Designing a nanobody against an Acholeplasmataceae thioredoxin

The target is thioredoxin from Acholeplasmataceae: MSNEKQIEDIISKNKNLILIFVKGTNCGVCHAVENRINSTFQNLYPTLDIHYLEIDNSPMFRGQHLIFTIPTLLLFYENVEIHRESRIIDFHRLNKMIKRLI

The starting nanobody, numbered sequentially like the target, is: EVQLVESGGGVVQPGGSLRLSCVASRIIVSLNAMAWYRQTPGNQRDWLATILSNGIPRYADSVKGRFTVSRDNAKNTVYLQMNSLRPEDTALYYCRDIILGYWGQGTLVTVSS

Co-folded model of the target and the binder:
């Protein structure tokens, strides 16, 4: 089962808060945002279900979720997408949402 | 206190159309995802559609192509346009702010001849 197919399965089965971060290989902003997710949210919220997708290896996820640019961060809650941010990621806003839903 | 008030429900024949409205107070509908659900007797509330804060709509497969979610930020109102209605669309329809966890009181839609 490919990584994008595993993530679709997780979204359909996990009712709790899920963070999906869509990135690319030659994307410096993506690397910086990924590092901040790991250093901030992973420490604050050890139970948060965080997954990473490479956009070039995820054509079906890209189409199903209308991913037009990178980085793109998606939040799913109760199997429904509730929030997305692209390119410029507002960590203050994300933290408030995650704290409320975790 | 936050309130979500649905309206626009009623009785309609199969193939007909209705537009539901959800007027919010003490929250801003453009800041968080706003969603529509429906419930039939004896069942859980089913997700139908969401409009994200950036305006992107998402739909359940059961209503894709027939229902359209939209938002008027000036009126702080979310809409559900329902076309090609079927008897199985008969339900109590709810508006929800998923992130803050608020529900409206619901508006009844009955599709019958």
């Amino acid at each position: 089962m490919s990584n994008e197919k595993q993530i679709e399965d997780i979204i359909s089965k996990n009712k709790n808060l899920i963070l999906i971060f869509v990135k690319g290989t030659n994307c410096g902003v993506c690397h910086a945002v990924e590092n901040r997710i790991n250093s901030t949210f992973q420490n604050l919220y050890p139970t948060l279900d965080i997954h990473y997708l490479e956009i070039d290896n995820s054509p079906m996820f890209r189409g199903q979720h209308l991913i037009f640019t990178i980085p793109t961060l998606l939040l799913f809650y109760e199997n429904v997408e509730i929030h997305r941010e692209s390119r410029i990621i507002d960590f203050h806003r994300l933290n408030k949402m995650i704290k409320r839903l975790i | 206190e936050v309130q979500l008030v649905e309206s626009g429900g009623g009785v309609v024949q199969p193939g007909g159309s209705l537009r539901l409205s959800c007027v919010a107070s003490r929250i801003i509908v453009s800041l968080n995802a706003m969603a529509w659900y429906r419930q039939t007797p004896g069942n859980q509330r089913d997700w139908l559609a969401t409009i994200l804060s950036n305006g992107i709509p998402r739909y359940a497969d059961s209503v894709k192509g027939r229902f359209t979610v939209s938002r008027d930020n000036a009126k702080n109102t979310v809409y559900l346009q329902m076309n090609s209605l079927r008897p199985e669309d008969t339900a109590l329809y709810y508006c929800r702010d998923i992130i803050l966890g608020y529900w409206g009181q619901g508006t009844l839609v009955t599709v019958s001849s």

Every structure and binding outcome here comes from prediction, and none has been measured.

We begin with p.Asn54Glu + p.Ile99Tyr, and the modelled interface improves. In the binder's CDR3, Ile99 rests on target Ile82 and Met97. Tyrosine gives up Ile82 but lies against Met97, Arg100 and Leu101 on a target helix, keeping the backbone hydrogen bond to Arg100. A broad ring plausibly suits that surface of hydrophobic side chains and arginine stem. In CDR2, Glu54 only grazes target Arg84, as the asparagine did. Neither edit can be credited alone, and both go forward in the new incumbent, our best design so far.

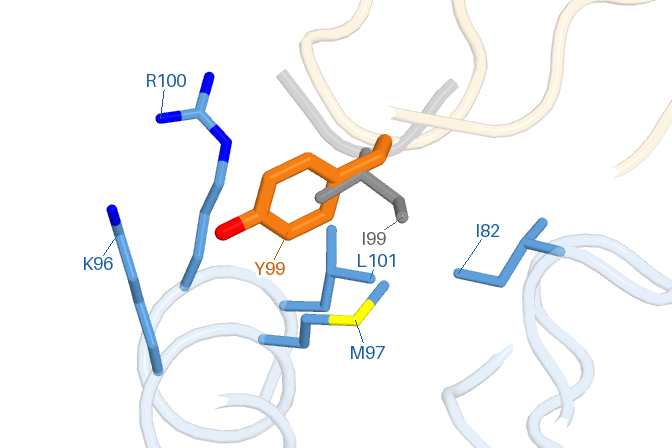
The p.Ile99Tyr edit beside target Ile82, Met97, Arg100 and Leu101, with the old side chain in gray, the new one in orange and target residues in blue. Only one of the repeated predictions is pictured each time, with dashes for its possible hydrogen bonds; the description keeps to bonds found in a majority of the models.

With p.Ile56Val, the nanobody is predicted to bind far worse. Ile56 in CDR2 leans on Arg84, a strand residue of the target, and the valine variant cannot be docked with confidence. Valine is only one carbon smaller, which suggests that the contact needs isoleucine's full reach. Ile56 stays.

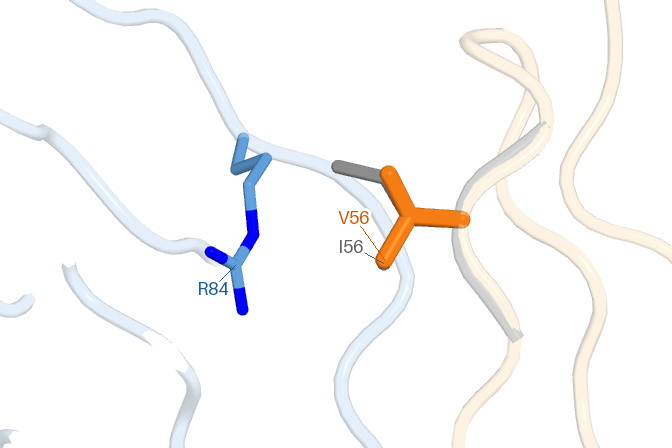
The p.Ile56Val variant laid onto the earlier design's pose, next to target Arg84.

The design carrying p.Leu52Lys is expected to be a much weaker binder. Leu52, also in CDR2, lies across target Glu81, Ile82 and Arg84, and with lysine there no reliable complex emerges. Although Glu81 might seem to invite a positive charge, lysine probably fits this snug site poorly and would also bring its charge near Arg84. The edit is dropped.

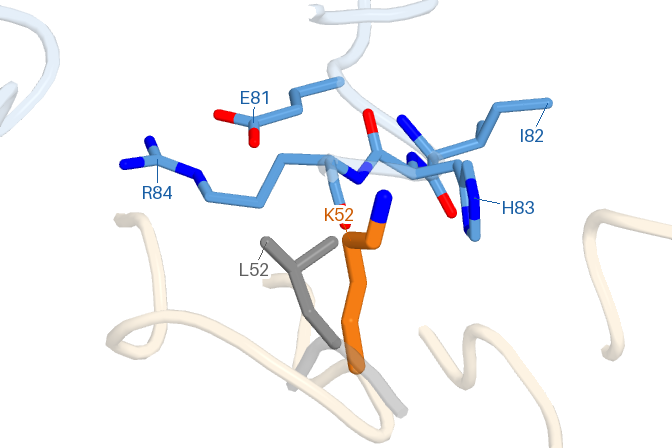
The p.Leu52Lys variant superposed on the earlier pose, with target Glu81, Ile82, His83 and Arg84.

Next comes p.Arg58Leu + p.Tyr99Trp, and the modelled interface deteriorates sharply. In the incumbent, CDR2's Arg58 hydrogen-bonds to the backbone of target Gln64, rests against His65 and forms a salt bridge with Glu81. Leucine can offer neither polar interaction, while tryptophan asks the target helix to accept a larger ring than Tyr99. The pose becomes uncertain, either edit could be responsible, and neither is kept.

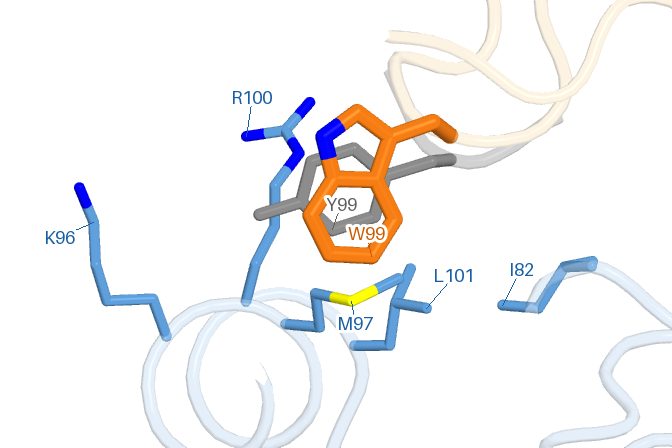
The p.Tyr99Trp edit among target Ile82, Met97, Arg100 and Leu101.

In CDR1, p.Asn32Gln + p.Ala33Gly gives a design predicted to bind much worse. Binder Asn32 only brushes target Arg93, whereas the methyl group of Ala33 sits on target Ile82. Glycine removes that methyl and may loosen the backbone, and glutamine lengthens the neighbouring side chain. With no trustworthy pose, the two effects cannot be separated. The incumbent stands.

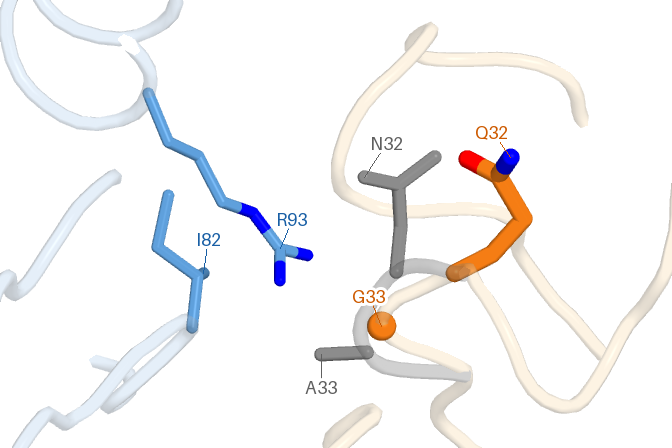
The p.Asn32Gln + p.Ala33Gly variant placed on the earlier pose, near target Ile82 and Arg93.

For p.Ile56Thr + p.Leu100Glu, we again expect a far weaker binder. Threonine shortens the side chain that meets target Arg84 and makes it polar. The binder's Leu100, in CDR3, lies against the target's Arg100 and hydrogen-bonds to it through the backbone. A glutamate could in principle pair with that arginine, but no dependable pose appears. Since valine at position 56 was already costly, this design says little about the glutamate itself. Both edits are discarded.

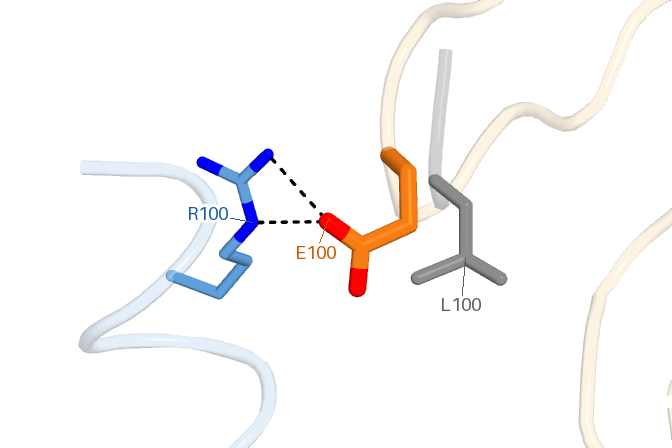
The p.Leu100Glu edit beside target Arg100.

On its own, p.Asn32Asp makes the modelled interface deteriorate greatly. Asn32 has only a marginal contact with target Arg93, and aspartate makes no steady target contact at all, despite the complementary charge. Elsewhere, binder Leu31 settles against Arg93, and binder Ile98 loses the contact it makes with target Val80 in the incumbent. Such small shifts hardly explain so large a loss, though Asn32 may help to shape CDR1. The asparagine is retained.

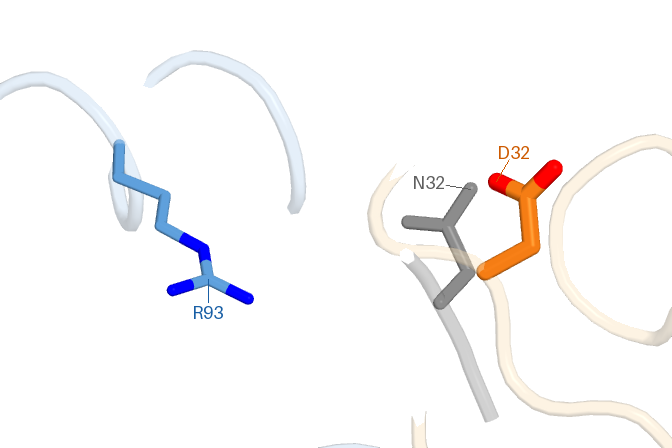
The p.Asn32Asp edit near target Arg93.

The pair p.Arg58Gln + p.Leu100Val is also predicted to bind far worse. Glutamine can still donate hydrogen bonds, but it is shorter than Arg58 and cannot form the salt bridge to target Glu81. Valine shortens the side chain facing target Arg100. The nanobody has no well-defined placement, so the lost charge is a reasonable suspect but remains unproven. Neither edit is carried forward.

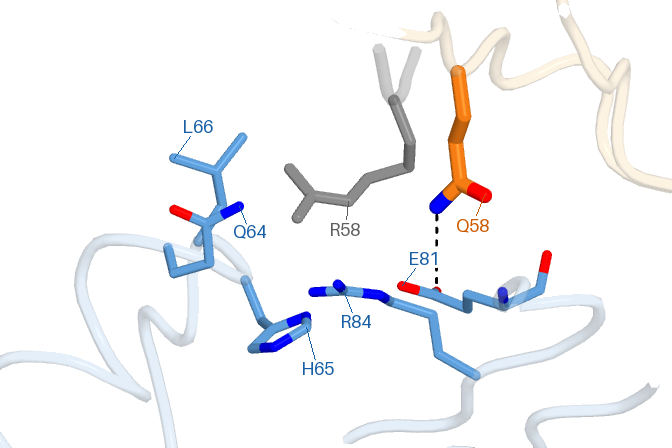
The p.Arg58Gln edit with target Gln64, His65, Glu81 and Arg84.

Removing a side chain with p.Leu100Gly yields what is expected to be a much weaker binder. The backbone hydrogen bond to target Arg100 survives, but the leucine's contact with that residue is gone. The hydrogen bond alone is apparently not enough, and leucine may also help to hold CDR3 in shape. Leu100 remains.

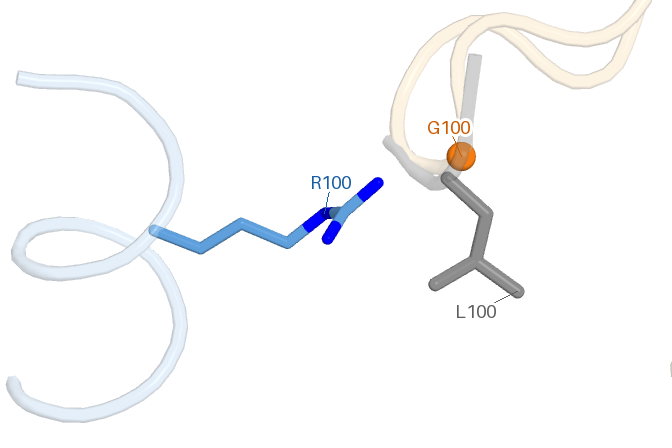
The p.Leu100Gly edit next to target Arg100.

With p.Leu52Phe + p.Tyr99Leu, the modelled interface deteriorates badly. Phenylalanine puts a rigid ring where Leu52 fits against target Glu81, Ile82 and Arg84, and leucine takes away the ring that covers target Met97, Arg100 and Leu101. Crowding at one site or lost coverage at the other could account for the unresolved pose. The incumbent is unchanged.

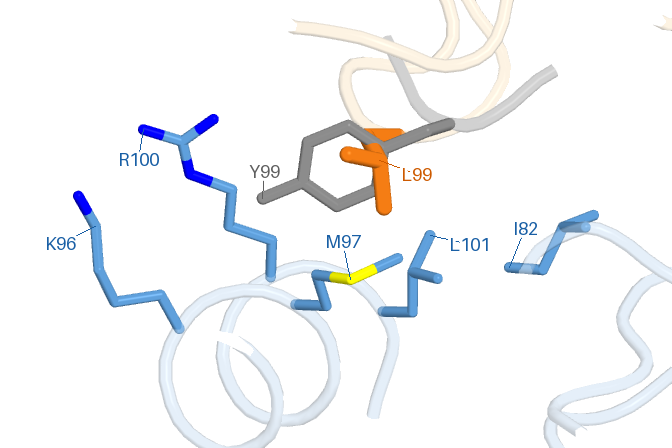
The p.Tyr99Leu edit facing target Ile82, Met97, Arg100 and Leu101.

The design with p.Arg58Lys is predicted to bind better. Lysine keeps the salt bridge to target Glu81 and trades the hydrogen bond to the Gln64 backbone for one to His65. Its charge still lies close to target Arg84, as the arginine's did, but binder Glu54 now rests on Arg84 and forms a salt bridge with it. The slimmer side chain may let CDR2 settle more closely while preserving the charge that leucine and glutamine lacked. This design becomes the incumbent.

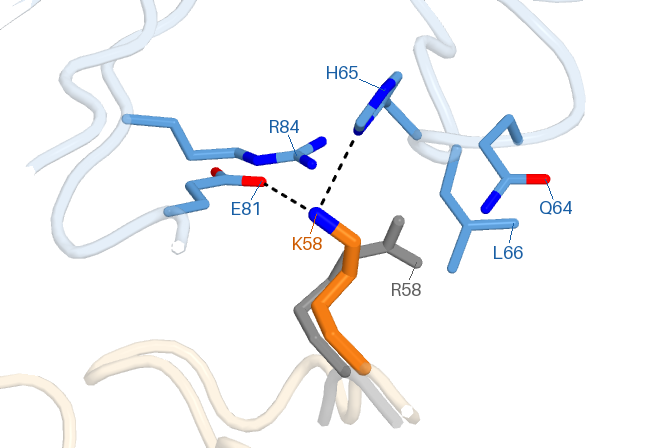
The p.Arg58Lys edit among target Gln64, His65, Glu81 and Arg84.

On that background, p.Leu52Trp + p.Tyr99Trp is expected to give a far weaker binder. Both edits add bulk, one against target Glu81, Ile82 and Arg84 and the other against the helix bearing Met97, Arg100 and Leu101. No convincing complex forms. Leu52 may simply have the shape its site needs, but tryptophan at position 99 has only appeared alongside other edits, so the blame cannot be assigned. Both are set aside.

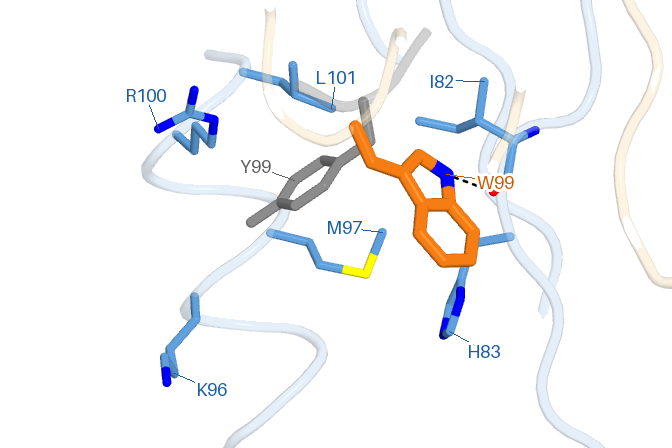
The p.Tyr99Trp edit with target Ile82, His83, Met97, Arg100 and Leu101.

Back in CDR1, p.Leu31Phe + p.Ala33Leu causes the modelled interface to deteriorate severely. Binder Leu31 hydrogen-bonds to target Arg93 through its backbone, something a larger side chain would not obviously help. Leucine at position 33 must fit where only a methyl meets target Ile82. The docking becomes unreliable, perhaps through crowding, although neither edit is isolated. We keep the incumbent.

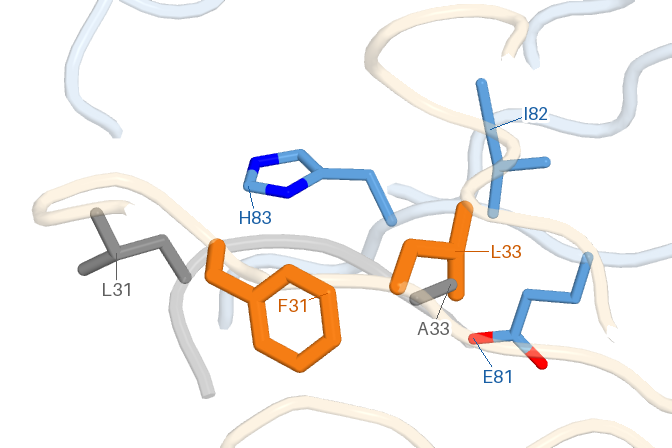
The p.Leu31Phe + p.Ala33Leu variant overlaid on the earlier pose, with target Glu81, Ile82 and His83.

After p.Ile98Asp, the nanobody is predicted to bind much worse. Ile98 in CDR3 covers Val80 and Ile82, a hydrophobic patch on the target strand, and the aspartate variant finds no secure pose. The likely reason is that a short, charged side chain loses this packing and is costly to bury away from water. Ile98 is kept.

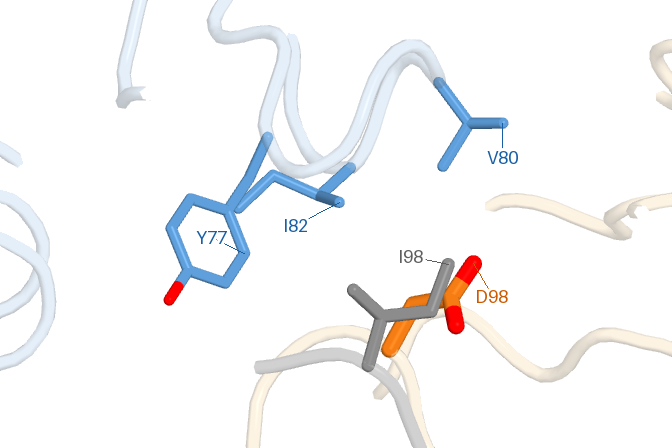
The p.Ile98Asp variant laid onto the earlier pose, beside target Tyr77, Val80 and Ile82.

The single edit p.Ala33Phe produces another design expected to be a far weaker binder. Alanine sits directly on target Ile82, and with phenylalanine the binding arrangement is no longer predicted with confidence. The patch is hydrophobic, but there seems to be no room for a ring. Together with the glycine and leucine designs, this hints that a methyl is about the size the site accepts. Ala33 stays.

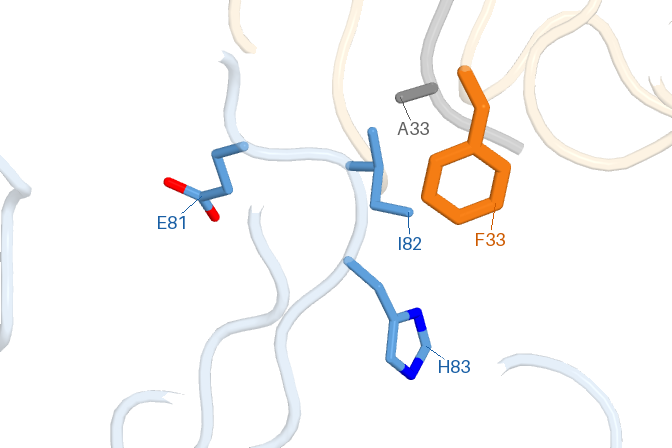
The p.Ala33Phe edit against target Glu81, Ile82 and His83.

With p.Leu31Ser + p.Pro57Thr, the modelled interface improves. Ser31 keeps the backbone hydrogen bond to target Arg93, and Thr57 in CDR2 only skims target Leu66, as the proline did. The new contact is next door, where binder Lys58 now rests against target His65. Replacing proline might relax CDR2, and serine might suit an exposed position better than leucine, but the contacts do not settle which matters. Both edits pass into the new incumbent.

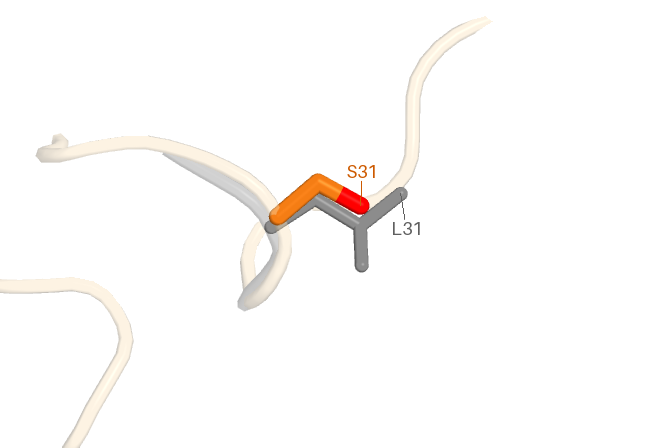
The p.Leu31Ser edit, with no target residue close enough to be drawn.

The design with p.Ser53Ile + p.Leu100Ile is predicted to bind worse. In CDR2, Ser53 has a glancing contact with target Arg93, and isoleucine merely brushes both Arg93 and His83. At binder position 100, the incumbent's leucine now holds target Arg100 only through the backbone hydrogen bond, which isoleucine preserves. Binder Asn32 even gains a hydrogen bond to Arg93, so the contacts do not explain the decline. Neither edit is adopted.

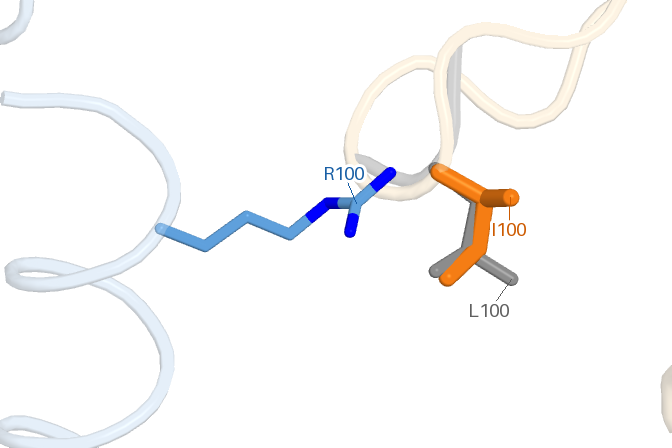
The p.Leu100Ile edit beside target Arg100.

The best design overall therefore carries p.Leu31Ser + p.Asn54Glu + p.Pro57Thr + p.Arg58Lys + p.Ile99Tyr. It has a confidently modelled interface and is predicted to bind far better than the starting nanobody.

Its sequence is: EVQLVESGGGVVQPGGSLRLSCVASRIIVSSNAMAWYRQTPGNQRDWLATILSEGITKYADSVKGRFTVSRDNAKNTVYLQMNSLRPEDTALYYCRDIYLGYWGQGTLVTVSS

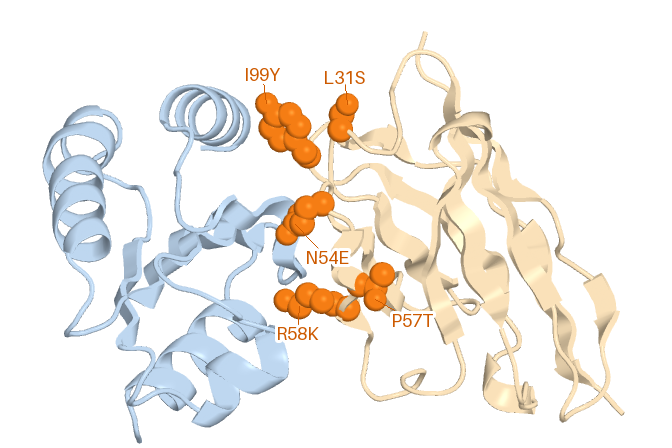
The whole final complex, with the target in pale blue, the binder in pale orange and the side chains that differ from the start as orange spheres.

For this target, the predictions favor close-fitting hydrophobic side chains along the strand from Val80 to Arg84. The binder supplies a small Ala33 on Ile82, Ile98 across Val80 and Ile82, framework Trp47 on Val80, Leu52 across Glu81, Ile82 and Arg84, and a full-length Ile56 on Arg84. On the target helix, the favored design lays Tyr99 over Met97, Arg100 and Leu101, with backbone hydrogen bonds from binder positions 99 and 100 to Arg100 and from position 31 to Arg93. Complementary charges surround this core: binder Lys58 pairs with target Glu81 while touching His65, binder Glu54 with target Arg84, and binder Arg96 with target Glu78. The support is firmest for lysine at position 58, since the other retained edits arrived in pairs and Trp47 and Arg96 were never varied.

The predictions argue against putting a charge at binder position 52 or 98, a ring at 33, a shorter side chain at 56, aspartate at 32 or glycine at 100. More tentatively, they also discourage aromatic bulk at 52 and losing the positive charge at 58. In these models, a nearby opposite charge or a larger hydrophobic side chain is no substitute for a close fit.